The target is the dATP/dGTP diphosphohydrolase N-terminal domain-containing protein from Selenomonas.

Target sequence: MEQQKYPQDEEQNEYRYISASWLDEIAKGLTKGAAKHPGETWRTIPSDEHLSRAMRHINLYRLGDRSEPHIINASMRLMMAFCTTRNEEVMDMLGLSYEEAESK

Starting minibinder: SKEEIRKQIKEIEEVLEIVKGALENGESTEKVRAAIRAKISDPEIREILANALDMLGDPDPAKRFRFLILVQEKLIEKLKAELAQ

Modelled complex:
């Protein structure tokens, strides 16, 4: 398949370097989670919990467990940790807590 | 600069009034997201407000708007304190 080069490709991050099948598997996993629960409950789970769960999946995969898509599940948890770490930094900067937000 | 901080405060206050109206009138989160993109010139502030709209992950727009209002009020408070230095 012939690829066309655009001028911006030389100076910008390019999505073509990211595995499309990996992104598709993450999207499937996130969609499945959203169908189970209204909203996106992972957004208020502490980042350390997401990191711990990702480590669990990596360990199970290395032990040979193939009963779950552990690599994809770990990937999803790391994405979630990235988002929640950023949120926690903003909340700390502003002096807010999720309990305070819910009482409003 | 202080002039830039004053501009940032004014932009956040404008969006705050839009969000309060959206809360009162039951408007969509997408209308609020569009207002953030249109009214906030600073990319970091724009990211903070857009993320705040999603941060609770709650399907109820009213809860999301109340949290966004709280974030905006705290951010205005912080910027005003910075302006006073």
């Amino acid at each position: 398949m012939e690829q066309q080069k655009y001028p911006q490709d030389e100076e910008q991050n390019e999505y073509r370097y990211i595995s499309a099948s990996w992104l598709d598997e993450i999207a499937k996993g996130l969609t499945k989670g959203a169908a189970k629960h209204p909203g996106e409950t992972w957004r208020t789970i502490p980042s350390d919990e997401h990191l711990s769960r990702a480590m669990r999946h990596i360990n199970l995969y290395r032990l040979g467990d193939r009963s779950e898509p552990h690599i994809i599940n770990a990937s999803m948890r790391l994405m979630m940790a990235f988002c929640t770490t950023r949120n926690e930094e903003v909340m700390d900067m502003l002096g807010l807590s999720y309990e305070e937000a819910e009482s409003k | 600069s202080k002039e830039e901080i004053r501009k940032q405060i004014k932009e956040i206050e404008e969006v705050l009034e839009i969000v309060k109206g959206a809360l009162e009138n039951g408007e969509s989160t997408e209308k609020v997201r569009a207002a953030i993109r249109a009214k906030i010139s600073d990319p970091e502030i724009r990211e903070i407000l857009a993320n705040a709209l999603d941060m609770l992950g709650d399907p109820d727009p009213a809860k999301r708007f109340r949290f966004l209002i709280l974030v905006q009020e705290k951010l205005i408070e912080k910027l005003k304190a910075e302006l006073a230095q």

All structures and effects on binding here are computed predictions, not measurements.

The first candidate changed binder lysine 74 to histidine and lysine 78 to arginine, with no predicted effect on binding. In helix 4, His74 still lay against target Leu94 and Leu96, and Arg78 against target Met93. Each added a hydrogen bond to the target's backbone, without apparent benefit. The starting design remained the parent.

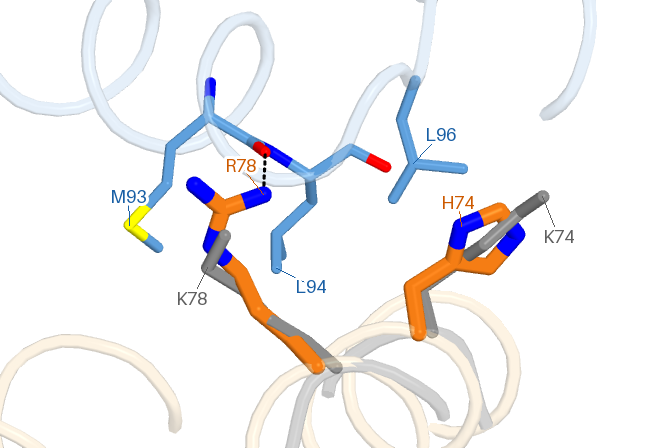
Lysine 74 to histidine and lysine 78 to arginine near target Met93, Leu94 and Leu96, with old side chains gray, new ones orange and target residues blue. Here and below, any dashes link polar atoms that lie close in one sampled model; the description keeps to bonds found in a majority of the models.

Changing methionine 55 to arginine and leucine 56 to alanine probably left the binder holding the target far less tightly. Met55, in helix 3, had rested on target Asn87, Met91 and Tyr98, but arginine reached only Tyr98, and the shortened loop residue 56 lost that ring. The binder shifted, trading its contacts with target Pro38 and the Glu40 backbone for a rearranged set of salt bridges. These seemed a poor substitute for hydrophobic packing.

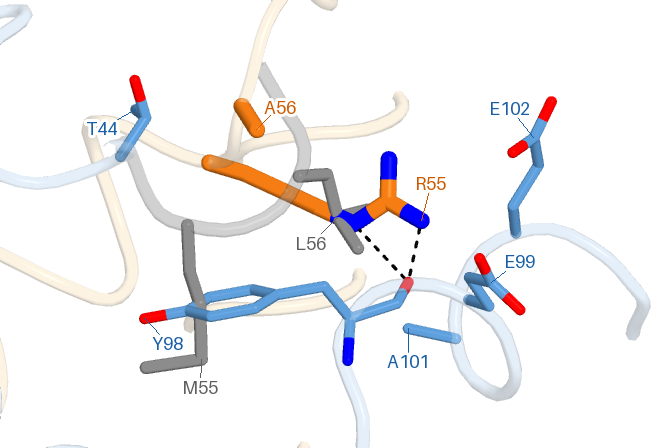
Methionine 55 to arginine and leucine 56 to alanine near target Tyr98, Ala101 and Glu102, with the old binder overlaid on the new pose.

With glutamate 47 to alanine and isoleucine 48 to arginine, predicted affinity held steady. These helix 3 residues gave up a salt bridge to target Arg86 and packing against target Val90, respectively. A new hydrogen bond from binder Asn51 to Arg86 and extra helix 4 packing may have compensated.

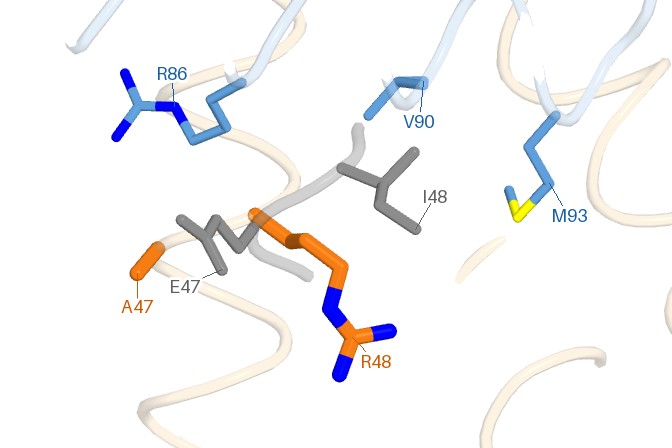
Glutamate 47 to alanine and isoleucine 48 to arginine near target Arg86, Val90 and Met93.

Editing phenylalanine 67 to tyrosine and lysine 74 to alanine sharply weakened predicted binding. Tyr67, in helix 4, kept target Ala101 but lost Met91, while Ala74 still touched both target leucines. A hydroxyl in a greasy site could have been costly, as could the shorter side chain at 74.

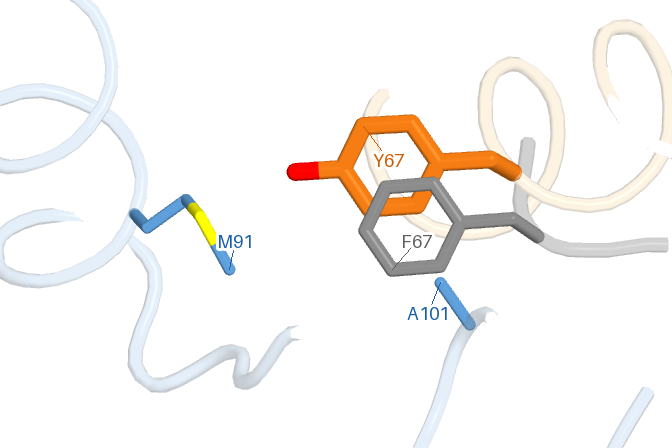
Phenylalanine 67 to tyrosine near target Met91 and Ala101.

Aspartate 54 to glutamate with lysine 74 to methionine likely made the binder's grip much looser. Asp54, in helix 3, had only grazed target Arg43, and Lys74 had covered target Leu94 and Leu96. The candidate could not be placed reliably on the target, so no new contacts were available to explain the loss.

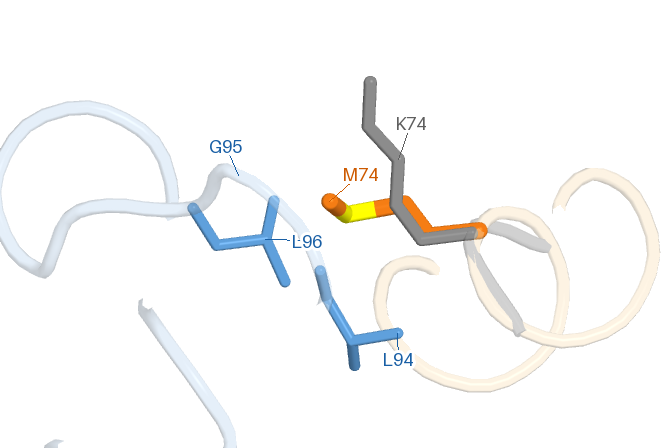
Lysine 74 to methionine near target Leu94, Gly95 and Leu96, overlaid on the parent's pose.

Under leucine 70 to phenylalanine and lysine 78 to phenylalanine, computed affinity went down. Both helix 4 positions kept their partners and gained one, target Lys104 for Phe70 and target Leu94 for Phe78. However, binder Phe67 came away from target Met91, suggesting that the added bulk disturbed the helix's fit.

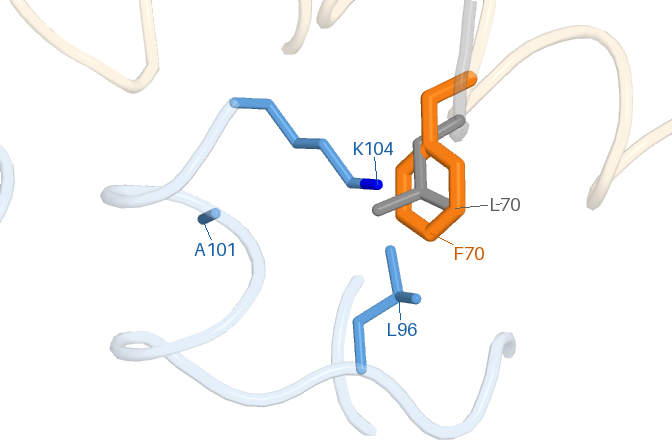
Leucine 70 to phenylalanine near target Leu96, Ala101 and Lys104.

Methionine 55 to alanine plus leucine 56 to valine weakened binding in the prediction. Ala55 lost target Met91 and only brushed Asn87 and Tyr98, while Val56 left Tyr98 and skimmed target Glu40 and Thr44. Both were still hydrophobic, so the likely problem was reach.

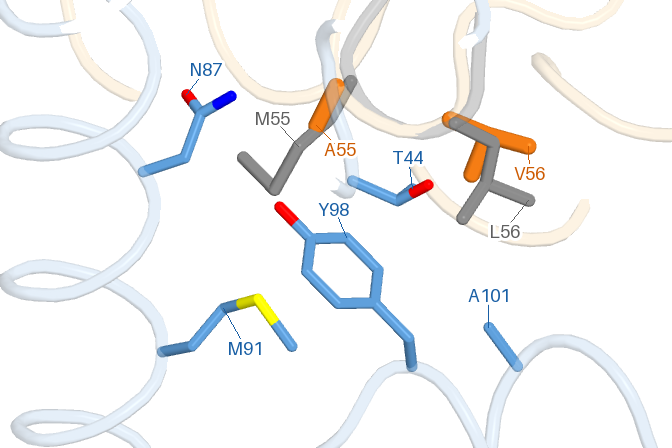
Methionine 55 to alanine and leucine 56 to valine near target Asn87, Met91 and Tyr98.

After glutamate 44 to aspartate and leucine 70 to lysine, the binder probably held on just as tightly. Position 44, in helix 3, lost only a marginal contact with target Arg86. Lys70 lay against target Ala101 instead of Leu96, its flexible carbon chain perhaps standing in for leucine.

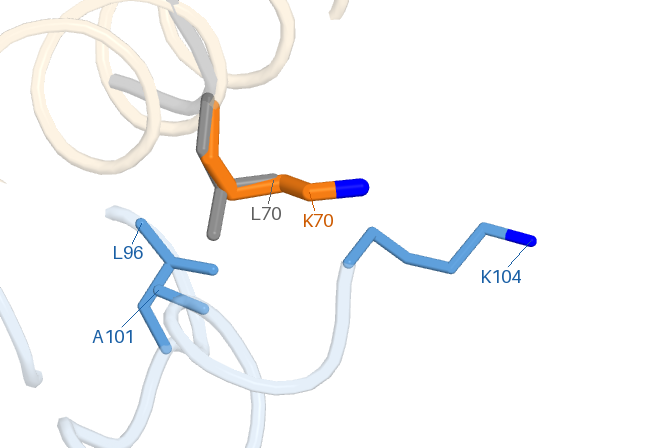
Leucine 70 to lysine near target Leu96, Ala101 and Lys104.

With glutamate 47 to aspartate and asparagine 51 to valine, predicted affinity went up. Asp47 preserved the salt bridge to target Arg86. Asn51 had hardly met the target, whereas valine nestled against its Arg86, Asn87 and Val90. Binder Glu44 also paired with Arg86, and binder Ile48 reached target Met93. A compact hydrophobic group plausibly seated helix 3 better, though neither edit was tested alone. This candidate became the parent.

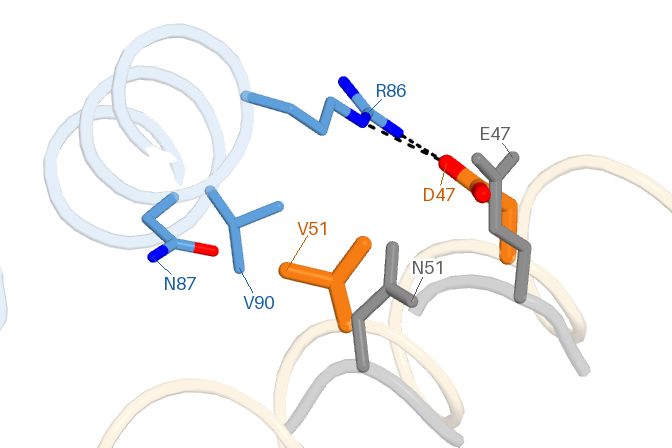
Glutamate 47 to aspartate and asparagine 51 to valine near target Arg86, Asn87 and Val90.

Changing isoleucine 48 to tyrosine and leucine 75 to glutamate greatly weakened predicted binding. Ile48 had covered target Val90 and Met93, and Leu75, in helix 4, had covered target Leu94. No dependable binding arrangement emerged. Since position 48 had earlier tolerated arginine, the charge beside Leu94 was a reasonable suspect, although a rigid ring at 48 might also have fitted badly.

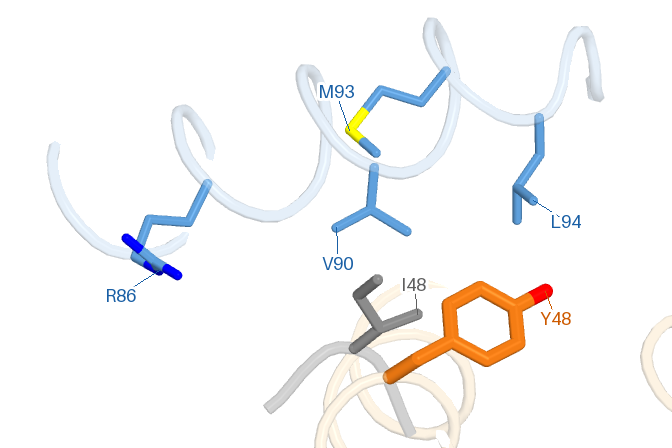
Isoleucine 48 to tyrosine near target Arg86, Val90, Met93 and Leu94.

Isoleucine 12 to threonine with glutamate 77 to alanine probably left binding about as tight as the parent's. Neither position, in helices 1 and 4 respectively, consistently touched the target before or after.

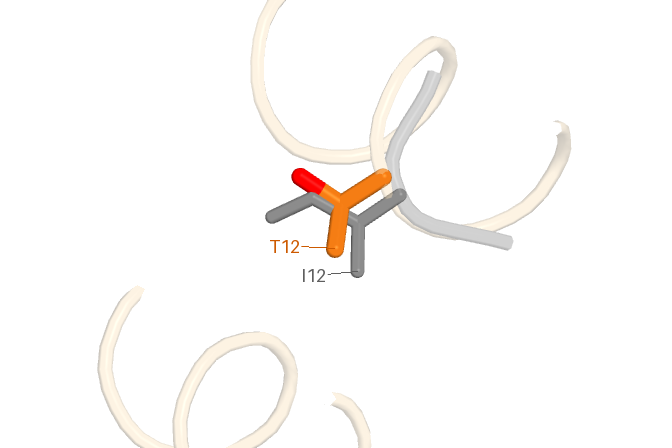
Isoleucine 12 to threonine, with no target residue close enough to draw.

Under lysine 7 to alanine and lysine 10 to alanine, modelled affinity stayed level. Both sat in helix 1, away from the interface, where their charges apparently mattered little.

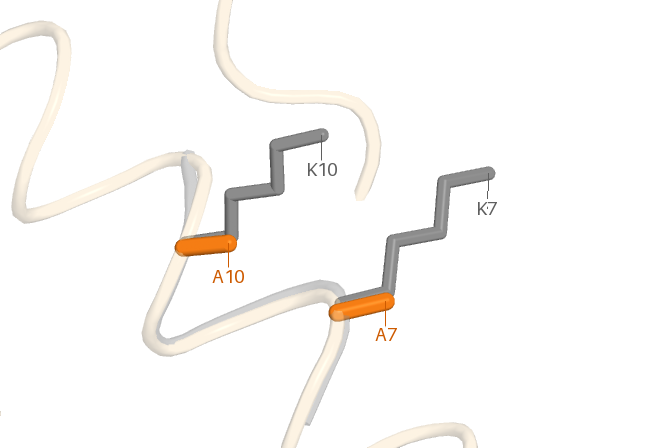
Lysine 7 to alanine and lysine 10 to alanine, with no target residue close enough to draw.

Isoleucine 18 to valine together with phenylalanine 67 to valine greatly improved predicted binding. Position 18, in helix 1, stayed clear of the target. Phe67 had by now been touching target Leu96 and Ala101, and valine kept only Ala101. Yet binder Leu56 and Lys63 both gained contact with target Glu102, and binder Met55 left target Val90 and formed a hydrogen bond through its backbone to target Asn87. Removing the ring may have let the end of the target chain settle closer, though an indirect contribution from Val18 was possible. This became the new parent.

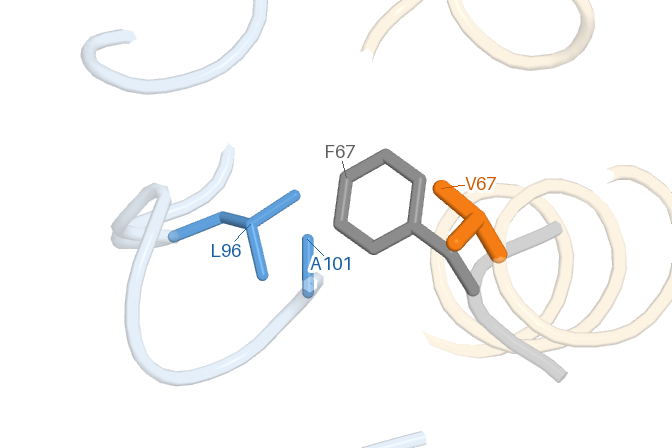
Phenylalanine 67 to valine near target Leu96 and Ala101.

With isoleucine 12 to threonine and isoleucine 45 to valine, the binder was expected to hold the target just as tightly. These positions, in helices 1 and 3, made no lasting contact with it in either form.

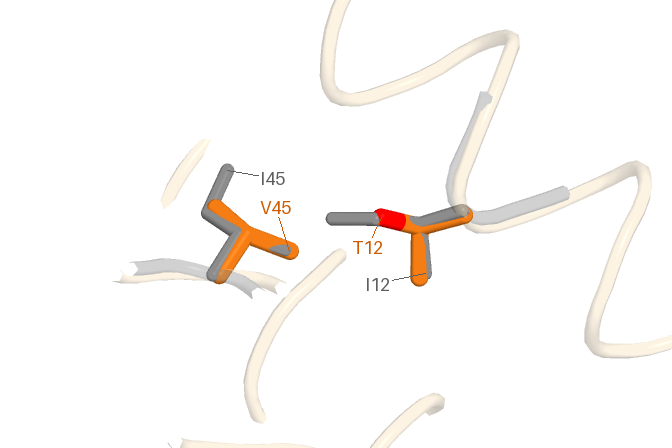
Isoleucine 12 to threonine and isoleucine 45 to valine, with no target residue close enough to draw.

Under aspartate 54 to alanine and proline 59 to valine, computed affinity fell steeply. Asp54 had rested against target Arg43, which alanine scarcely reached, and Val59 lost proline's contact with target Pro38 and Gly39. Target Glu40 gained a hydrogen bond to binder Asp58's backbone but lost both its backbone bond to binder Gly57 and its salt bridge to binder Arg64. Proline's rigidity may have been holding this binder loop in register.

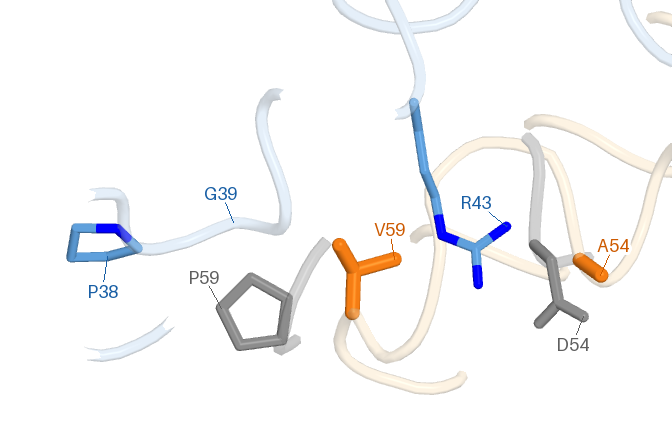
Aspartate 54 to alanine and proline 59 to valine near target Pro38, Gly39 and Arg43.

Aspartate 54 to asparagine plus leucine 56 to isoleucine weakened predicted binding severely. Asn54 hydrogen-bonded to target Arg43 through its backbone but had no charge to complement it. Ile56 met target Thr44 instead of leucine's partners Tyr98, Ala101 and Glu102, and binder Lys63 lost target Glu102 and Lys104. Branching closer to the backbone probably suited position 56 poorly, as valine had hinted, but the lost charge could also have mattered.

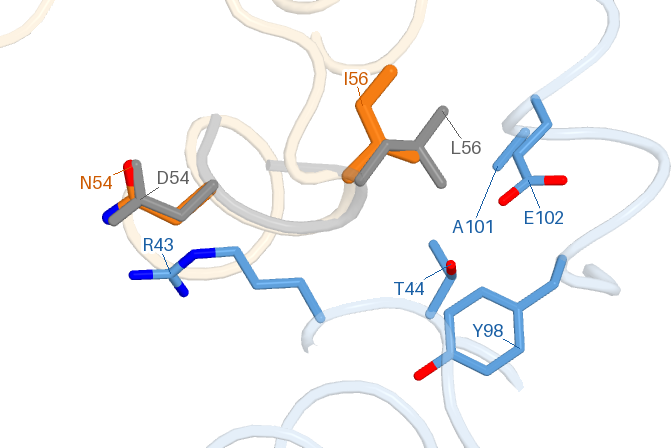
Aspartate 54 to asparagine and leucine 56 to isoleucine near target Arg43, Thr44, Tyr98, Ala101 and Glu102.

Isoleucine 48 to valine with methionine 55 to phenylalanine likely left the binder's grip unchanged. Val48 kept target Val90 and Met93. Phe55 retained methionine's contacts with target Asn87, Met91 and Leu96 and added Tyr98 and Ala101. Any gain may have been offset as binder Val71 left target Leu94 and binder Asp54 approached the like charge of target Glu40. The parent was kept.

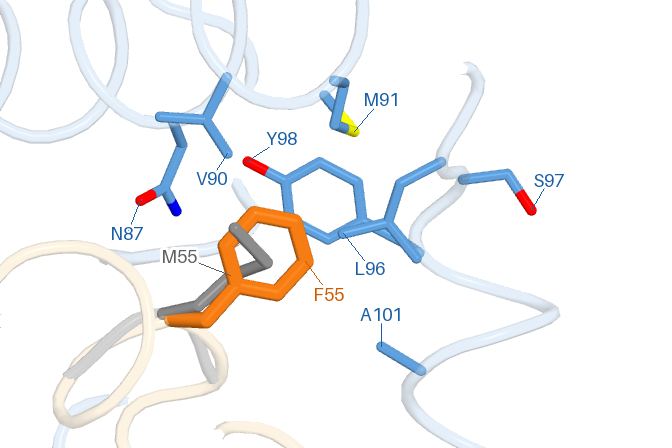
Methionine 55 to phenylalanine near target Asn87, Met91, Leu96, Tyr98 and Ala101.

The best design overall carried glutamate 47 to aspartate, asparagine 51 to valine, isoleucine 18 to valine and phenylalanine 67 to valine. It was predicted to bind far better than the start, with a confidently modelled interface.

Final minibinder: SKEEIRKQIKEIEEVLEVVKGALENGESTEKVRAAIRAKISDPEIRDILAVALDMLGDPDPAKRFRVLILVQEKLIEKLKAELAQ

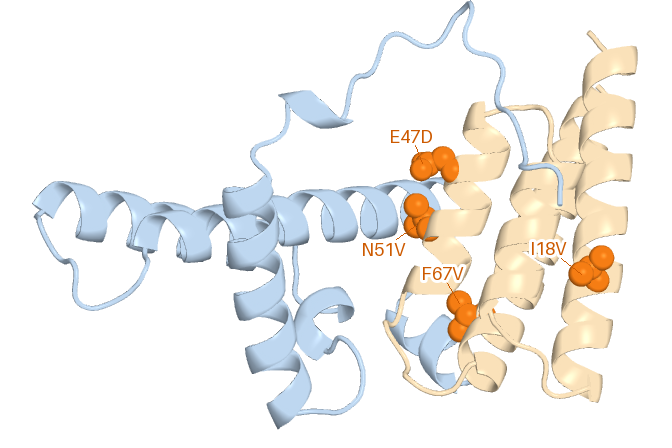
The final complex, with the target pale blue, the binder pale orange and side chains that differ from the start as orange spheres.

Because the edits came in pairs, preferences at single positions remained inferences. The predictions favored hydrophobic cover for the target's stretch from Val90 to Ala101: compact valines at binder 51 and 67, a large nonpolar residue at 55, leucine at 56, and aliphatic side chains at 71 and 75 against target Leu94. Around this they favored an acid at binder 47 facing target Arg86, aspartate at 54 beside target Arg43, and the Gly57 and Pro59 loop against target Pro38 to Glu40. In the final model, binder Arg64 paired with target Glu40, while binder Lys63, Arg66 and Lys74 held the end of the target chain.

Binder positions 48, 70 and 78 tolerated some variety, and 74 accepted histidine. The predictions argued against shrinking or charging 55, replacing Asp54, Leu56 or Pro59, putting alanine or methionine at 74, placing an acid at 75, and adding aromatic bulk along helix 4, even where it touched more of the target.